The target is a BlaI/MecI/CopY family transcriptional regulator from Bacillota.

Target sequence: MGDAKLGLVETHFAEIIWAHEPIGSRELAEICSRELNWKRPTTYNVLRKLCEKGIFQNVKGVVSSVLSREEYYGMQGEEFVEEAFRGSLPAFIAAFTSRKQLSDKEIAEIMNIINGEKG

Starting antibody Fv, with each chain numbered sequentially: VH: QITLKESGPTLVKPTQTLTLTCTVSGFSLTSNDVNWIRQPPGKALEWLGVIFSSGYKSYNAAFMSRLTITKDNSKNQVVLTMNNMDPVDTATYYCARADEESEMIVFGYWGQGTLVTVSS VL: DIQMTQSPSSLSASVGDRVTITCKASQDIDKYLAWYQQKPGKAPKLLIYDASKRHTGVPDRFSGSGYGTDFTFTISSLQPEDIATYFCQQDASRGLTFGQGTKLEIK

This is the structural model for those sequences.
């Protein structure tokens, strides 16, 4: 979902939401005022934009994720592999491991994750 | 029905600490925010601060050095503590709940207020 | 802090008159302005929020408009019970601020 991609500033805002959800929109605006130096209109406009993108939702002033942090970054990774490696996850892993050697523990953990997903 | 009621002393001497309690009914402090606002006689309202349902607090910068807001969710009480009172702090003190239908903090529900006089 | 300046500071009008009060913000506050009515010895009553939205139970004769820095509050046909002080409030920046008020009297 290419339209769900976040800019740098939007990513910082999204990380705040993922760290505090479920959170009231008024409280979120106070946190963003402190951490991002945003005025309330800015916070609500960006929140509305991200809700339209389907990443977050605002239900009666309570903000929560539609995409978890893990789901979002998983989708970004999928898009990257599609664009840079023609959708080949093995090709991506080969390129990645050519620069970084995986430990036996890391290999076992990855295999366990893959086997759980196939379940 | 939603109600808020301020209680505490009506006369405080300079340098003393003011403690006011807001007792709420008809809503839960675990899902609603409570604000403190004051009004000096014949003057504009002054927002003092808010305690959010989460317990997170935000204070007016002019008062934050001597102001504390706390709450007890199970007792339906929000407590304002203001140190080092001065005659200029004479005012009617209100607790208020924000209206739920607005993105802005607006006060649809107010206590009746309590006049606190600070004098020797 | 964002300062809110109201005009006029006091106003006299007759029953049935159209009354207009303005509020100017020192900085852009988008739509995040509210109007309150306060009678002597009483807590304020919320009339208008988000610049133009009427709070529940508020009569149709009360309305608001504006965006950014210039806001207007209107009573379309003044009633005897509308004697009060009216003031605006912003919440676009850290710390809420209130206007100094407009005292409305009946001639």
């Amino acid at each position: 979902m290419g339209d769900a991609k976040l800019g740098l500033v939007e990513t910082h805002f999204a990380e705040i939401i993922w760290a505090h959800e479920p959170i009231g929109s008024r409280e979120l605006a106070e946190i963003c005022s402190r951490e991002l130096n945003w005025k309330r209109p800015t916070t609500y406009n960006v929140l509305r934009k991200l809700c339209e993108k389907g990443i977050f939702q605002n239900v009666k002033g309570v903000v929560s994720s539609v995409l978890s942090r893990e789901e979002y970054y998983g989708m970004q990774g999928e898009e990257f592999v599609e664009e840079a490696f023609r959708g080949s996850l093995p090709a991506f892993i080969a390129a990645f491991t050519s620069r970084k050697q995986l430990s036996d523990k890391e290999i076992a953990e990855i295999m366990n994750i893959i086997n759980g997903e196939k379940g | 029905q939603i109600t808020l009621k301020e209680s505490g002393p009506t006369l405080v001497k300079p340098t003393q600490t003011l403690t006011l309690t807001c007792t709420v009914s008809g809503f839960s402090l675990t899902s609603n925010d409570v604000n403190w606002i004051r009004q000096p006689p014949g003057k504009a309202l002054e927002w003092l601060g808010v305690i959010f349902s989460s317990g997170y607090k935000s204070y007016n910068a002019a008062f934050m050095s001597r102001l504390t807001i706390t709450k007890d969710n199970s007792k339906n009480q929000v407590v304002l503590t203001m140190n080092n009172m001065d005659p200029v702090d004479t005012a009617t003190y209100y607790c208020a709940r924000a209206d739920e239908e607005s993105e802005m903090i607006v006060f649809g529900y107010w206590g009746q207020g309590t006049l606190v006089t600070v004098s020797s | 802090d964002i300062q809110m300046t109201q005009s006029p500071s006091s106003l006299s009008a007759s029953v049935g008159d159209r009354v207009t009060i303005t509020c100017k913000a020192s900085q852009d506050i988008d739509k995040y302005l509210a109007w309150y009515q306060q009678k002597p010895g009483k807590a304020p009553k919320l009339l208008i929020y988000d610049a133009s939205k009427r709070h529940t139970g508020v009569p149709d004769r009360f309305s608001g408009s504006g965006y950014g820095t210039d806001f207007t509050f209107t009573i379309s046909s003044l009633q005897p019970e509308d004697i009060a002080t009216y003031f605006c409030q912003q919440d676009a920046s850290r710390g809420l601020t209130f206007g100094q008020g407009t005292k409305l009297e009946i001639k």

All structures and binding effects here are computed rather than measured, with each design judged by how a model scores its interface.

## Candidate 1: L:S93→L

The substitution L:S93→L, in CDR-L3, leaves predicted binding about the same. (H: and L: mark the antibody's heavy and light chains; target residues have no prefix.) Serine has no consistent partner, whereas leucine rests against K39. Nearby, L:D28 gains a hydrogen bond to K39 and L:R94 gains bonds to S33 and N37, while H:Y56 loses its packing against R34. Extra contacts do not guarantee an advantage, and the starting design remains the reference, the best so far.

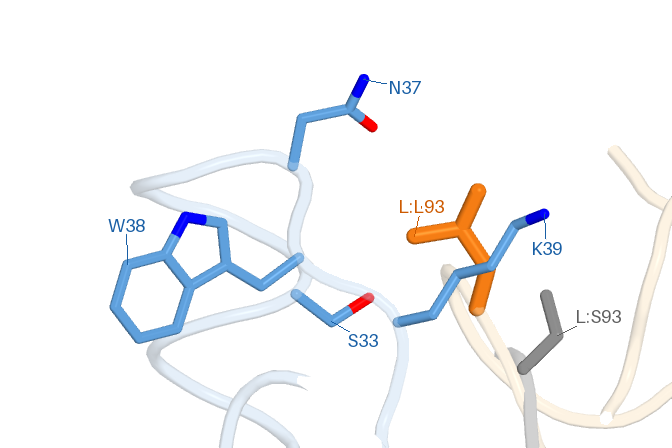
L:S93→L near S33, N37, W38 and K39, with the old side chain in gray, the new one in orange and target residues in blue. Throughout, dashed lines are the polar contacts of just the one model drawn; the text goes by what most predictions agree on, which may be fewer bonds.

## Candidate 2: H:S58→W

With H:S58→W in CDR-H2, the antibody is predicted to bind far worse. The small serine hydrogen-bonds to E30 on a target helix, while the tryptophan cannot be placed reliably. Its large ring may simply not fit where the hydroxyl sits, and serine stays.

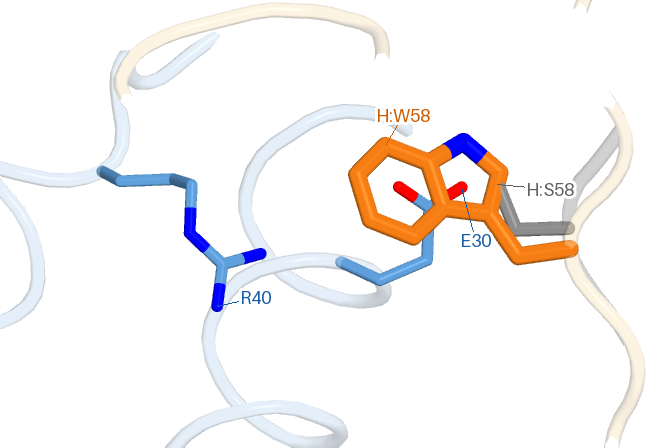
H:S58→W with target residues E30 and R40.

## Candidate 3: L:D30→I

In CDR-L1, L:D30→I comes out behind in the prediction. Aspartate lies against P41, and a hydrophobic side chain might seem a natural partner for a proline ring. The isoleucine's position is uncertain, however, so the contacts do not explain the loss. The reference is unchanged.

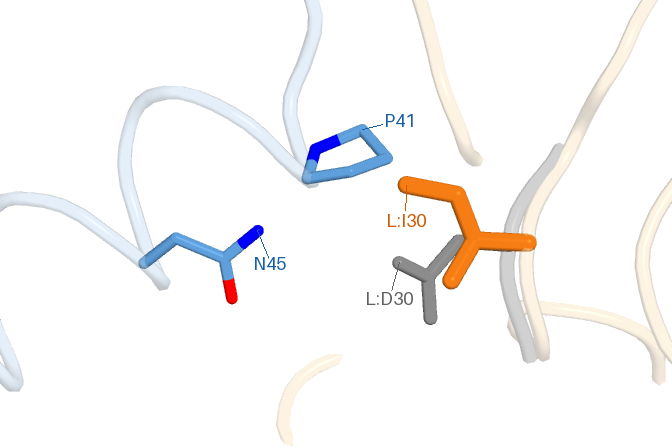
L:D30→I, laid onto the earlier design's pose, beside P41 and N45.

## Candidate 4: H:E103→R

The charge reversal H:E103→R, in CDR-H3, is expected to give a weaker binder. Glutamate forms a salt bridge with R48 and meets Y44 through packing and a backbone hydrogen bond. Arginine finds no dependable arrangement. Replacing an attraction to R48 with a like charge is a plausible cause, and glutamate is retained.

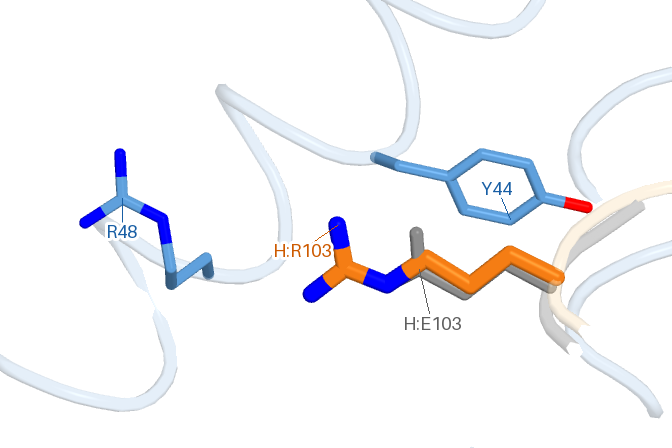
H:E103→R next to Y44 and R48.

## Candidate 5: H:F52→Y

Adding a hydroxyl in CDR-H2 through H:F52→Y makes little difference by the score. Both rings lie against R26, E27 and E30, and tyrosine also hydrogen-bonds to R40. A polar group must give up water to enter an interface, which may cancel the value of the new bond. The reference keeps phenylalanine.

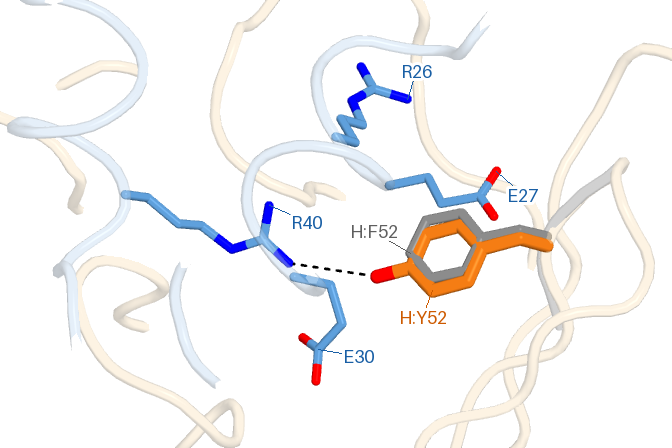
H:F52→Y among R26, E27, E30 and R40.

## Candidate 6: H:E103→Y

With H:E103→Y, the modelled interface deteriorates sharply. Where glutamate engages both Y44 and R48, tyrosine has no well-defined placement. Since a neutral residue also fares poorly here, repulsion cannot be the whole explanation; the missing negative charge or the altered shape probably matters. The substitution is dropped.

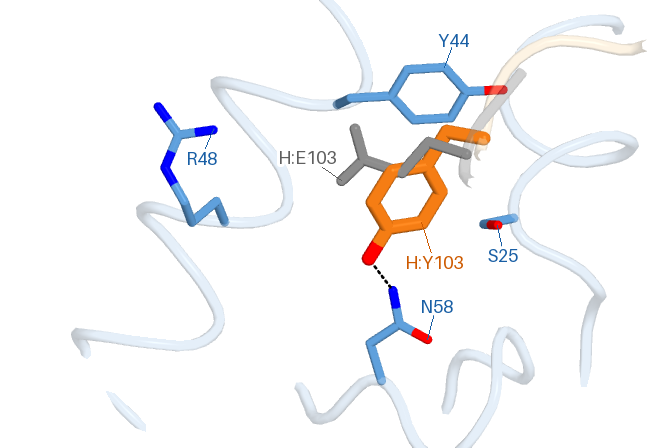
H:E103→Y with S25, Y44, R48 and N58.

## Candidate 7: H:D33→E

Lengthening an acidic side chain in CDR-H1, H:D33→E, yields a candidate that is predicted to bind better. Aspartate only grazes R26, but glutamate forms a salt bridge with it. The charge is the same, so the likely benefit is reach: one more methylene brings the carboxylate within pairing distance. Although H:Y56 loses its packing against R34, this candidate becomes the reference.

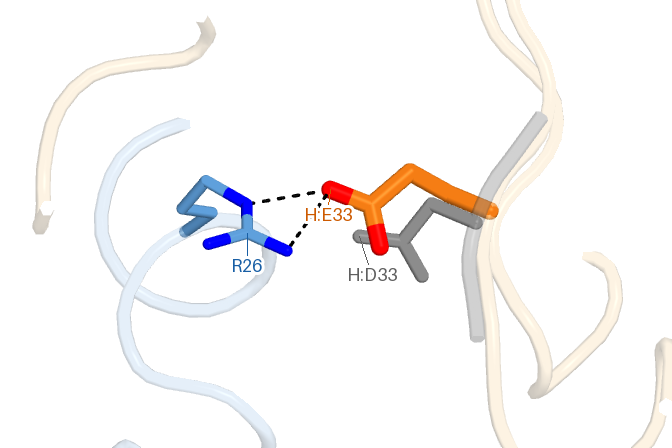
H:D33→E beside R26.

## Candidate 8: H:E33→Q and H:E103→L

Together, H:E33→Q and H:E103→L are far inferior by the score. The pair removes the charges that form salt bridges with R26 and R48, and neither new residue can be located with confidence. The result fits a need for acidic partners at these arginines, though it cannot show how much each substitution costs. Both glutamates stay.

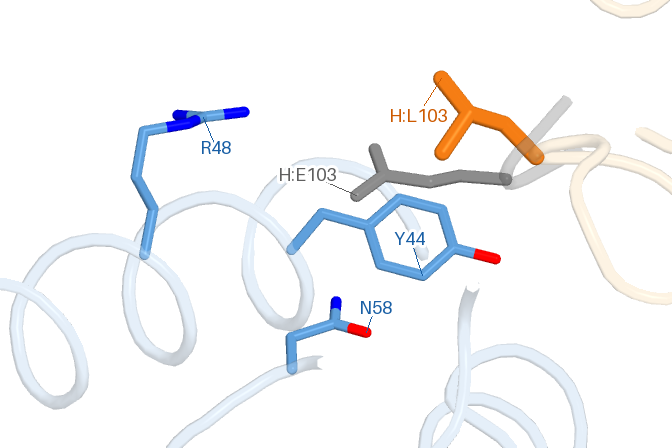
H:E103→L with Y44, R48 and N58.

## Candidate 9: H:A98→D

Introducing H:A98→D in CDR-H3 is expected to weaken binding. Alanine hardly reaches R26, whereas aspartate presses against it and forms a salt bridge. Elsewhere, H:E103 and L:Y32 gain contacts with R40 and L:R94 with S33, but L:D91 loses its packing against R40.

These mostly added contacts do not account for the decline. Possibly a second carboxylate costs more to bury than it returns when H:E33 already pairs with R26. Alanine is kept.

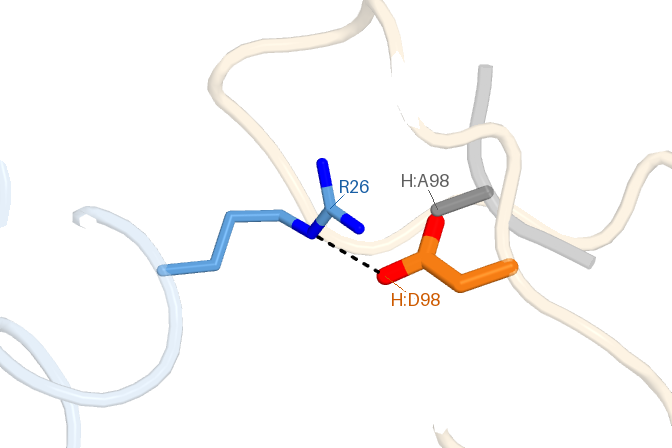
H:A98→D next to R26.

## Candidate 10: L:A92→V

When L:A92→V is made in CDR-L3, the modelled interface improves. Valine preserves alanine's backbone-to-backbone hydrogen bond with R40 and its contact with P41, and it also reaches K39. In addition, H:I105 now lies against R40, and a close approach between the like charges of L:D91 and E30 disappears. The branched side chain probably fills space where a target loop runs into a helix. The reference now carries H:E33 and L:V92.

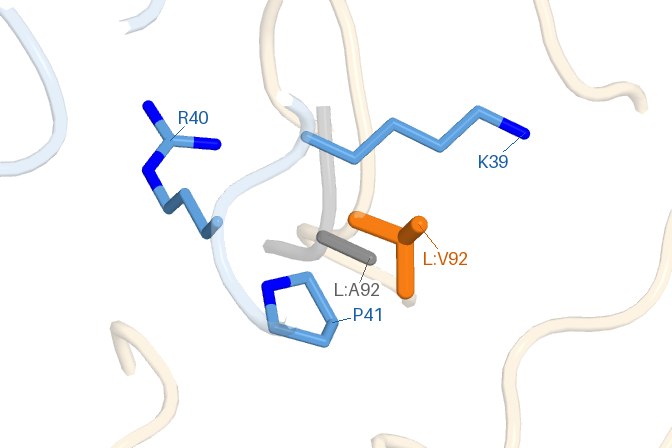
L:A92→V alongside K39, R40 and P41.

## Candidate 11: H:I105→T and L:S93→L

Combining H:I105→T in CDR-H3 with L:S93→L in CDR-L3 comes out ahead in the prediction. Isoleucine sits against R26 and R40, which the smaller threonine only brushes, while leucine supplies a K39 contact that serine lacks. H:S58 and H:Y59 gain hydrogen bonds to R34, the latter through backbone, and L:Q27 gains packing against K39.

Leucine alone makes no clear difference in the starting design, but the background has changed and threonine is not tested separately. The credit therefore belongs to the pair, and both enter the reference.

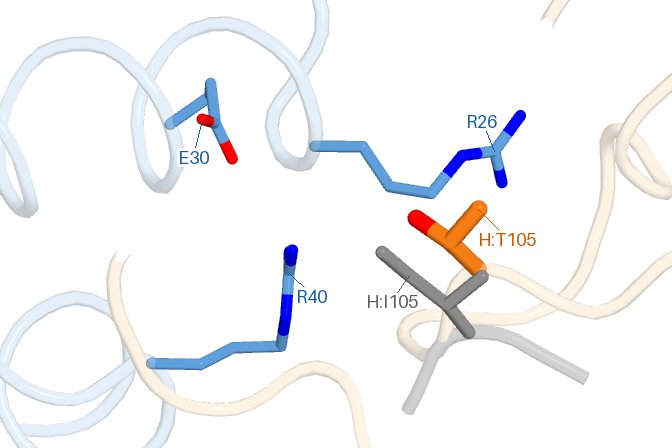
H:I105→T with R26, E30 and R40.

## Candidate 12: L:Y32→H

The CDR-L1 substitution L:Y32→H is roughly level with the reference by the score. Histidine covers the same residues as tyrosine: R40, P41 and Y44. The salt bridge from H:E103 to R48, absent from the current reference, returns, while H:S102 loses its backbone hydrogen bond to R26. Either flat ring seems adequate for this surface, and tyrosine stays.

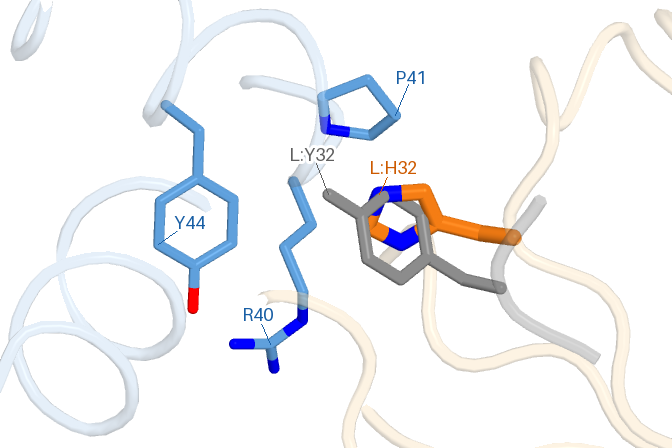
L:Y32→H beside R40, P41 and Y44.

## Candidate 13: L:R94→W

Predicted binding is essentially unchanged by L:R94→W in CDR-L3. Like arginine, tryptophan makes a backbone hydrogen bond with S33 and a hydrogen bond with N37, although its packing shifts from R34 to N37. The positive charge thus appears dispensable when those bonds survive. The reference retains arginine.

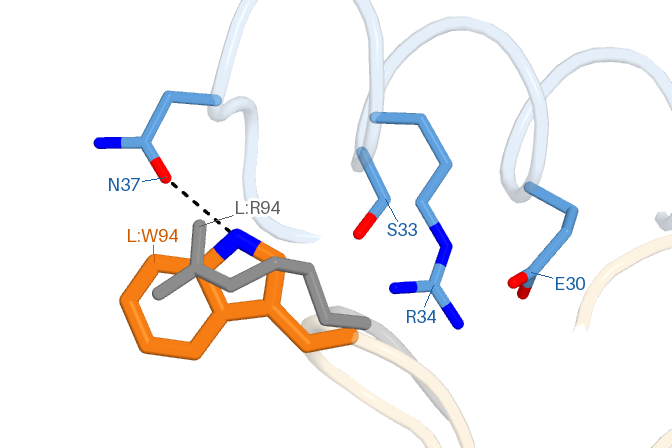
L:R94→W among E30, S33, R34 and N37.

## Candidate 14: L:V92→A

Restoring the starting residue with L:V92→A is inferior by the score. Alanine holds the main-chain hydrogen bond with R40 but gives up valine's packing against K39 and P41. This reversal shows that valine still contributes in the newer background, most likely through those side-chain contacts, so it remains.

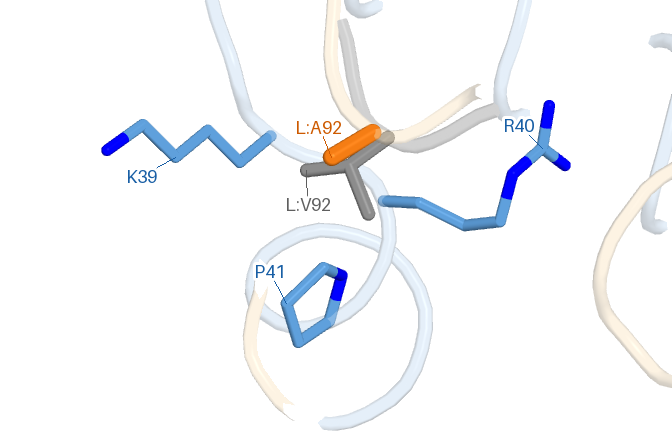
L:V92→A with K39, R40 and P41.

## Candidate 15: H:F52→H

A candidate carrying H:F52→H is predicted to bind worse. Histidine keeps the contacts with E27 and E30 and adds a hydrogen bond to E30, but no longer lies against R26. The bonds from H:S58 and H:Y59 to R34 also go, as does the packing of L:Q27 against K39. Phenylalanine and tyrosine both span R26, E27 and E30, which suggests that coverage by a six-membered ring matters more than an added polar contact. Phenylalanine stays.

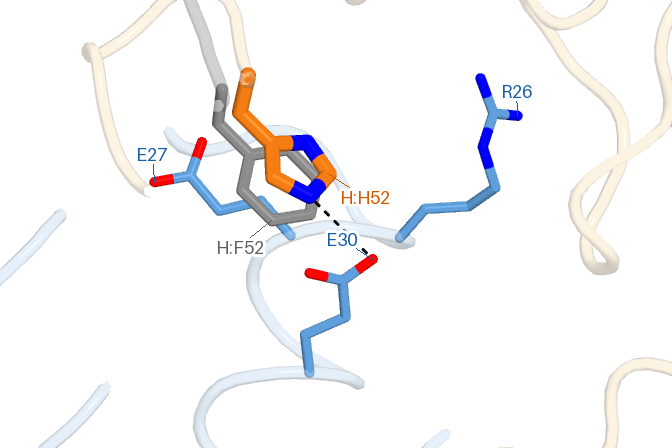
H:F52→H near R26, E27 and E30.

## Candidate 16: L:V92→D

Placing a charge in CDR-L3 with L:V92→D makes the modelled interface deteriorate. Despite the positive charges of K39 and R40, aspartate holds no lasting contact, where valine engages both residues and P41. Contacts also shift around H:Y56 and H:S58, and H:E101 meets K60. The site seems to favor nonpolar packing over a carboxylate, and valine is kept.

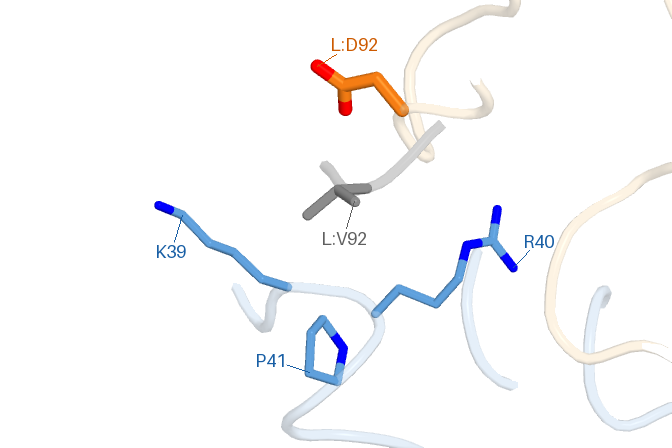
L:V92→D beside K39, R40 and P41.

## Candidate 17: L:G95→Y

With L:G95→Y in CDR-L3, the design comes out behind in the prediction. Glycine is only marginally in touch with E30 and R34, and tyrosine establishes no stable contact despite its size. H:S102 loses its backbone bond to R26, and L:Q27 its packing against K39. The ring may disturb neighboring loops, or the backbone may need glycine's flexibility. The substitution is not adopted.

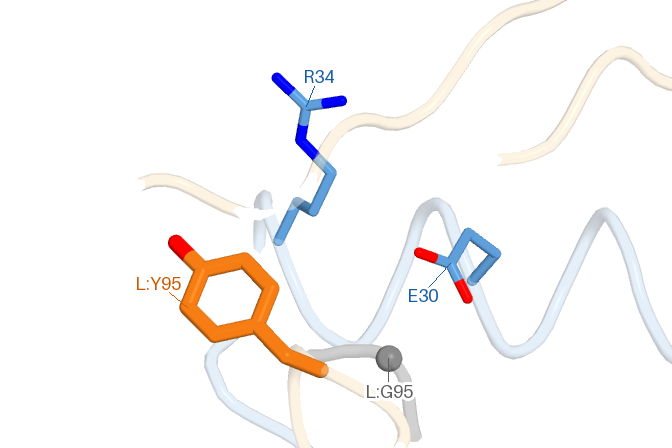
L:G95→Y with E30 and R34.

## The resulting design

The best design overall is candidate 11, which carries H:D33→E, H:I105→T, L:A92→V and L:S93→L. It is expected to be a much stronger binder than the starting antibody, though confidence in its modelled interface is moderate.

Final sequence: VH: QITLKESGPTLVKPTQTLTLTCTVSGFSLTSNEVNWIRQPPGKALEWLGVIFSSGYKSYNAAFMSRLTITKDNSKNQVVLTMNNMDPVDTATYYCARADEESEMTVFGYWGQGTLVTVSS VL: DIQMTQSPSSLSASVGDRVTITCKASQDIDKYLAWYQQKPGKAPKLLIYDASKRHTGVPDRFSGSGYGTDFTFTISSLQPEDIATYFCQQDVLRGLTFGQGTKLEIK

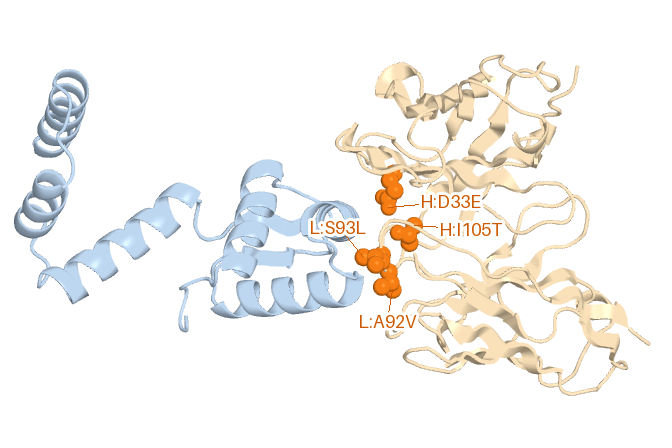
The whole final complex, with the target in pale blue, the antibody in pale orange and side chains that differ from the start as orange spheres.

## What the predictions favor

Along the target helix from R26 to R34, the predictions favor an acid long enough to reach R26, as H:E33 does, and phenylalanine or tyrosine at H:52. Backbone hydrogen bonds involving H:D99 and H:S102 also hold R26. H:S54 bonds to E27, H:Y56 covers E27 and I31, and the small, polar H:S58 links E30 and R34.

Around K39, R40, P41 and Y44, the light chain carries most of the modelled interface. L:D91 pairs with R40, a compact hydrophobic valine suits L:92, and a flat ring suits L:32. Leucine at L:93 is favored in combination with threonine at H:105, while L:94 accepts arginine or tryptophan. Beside Y44, glutamate at H:103 is preferred to every replacement tried, although its salt bridge with R48 is not present in every model.

The changes to avoid, by these predictions, are large rings at H:58 or L:95, histidine at H:52, isoleucine at L:30, and alanine at L:92. Aspartate at H:98 or L:92 is also disfavored, so a nearby positive charge on the target is not reason enough to add an acid.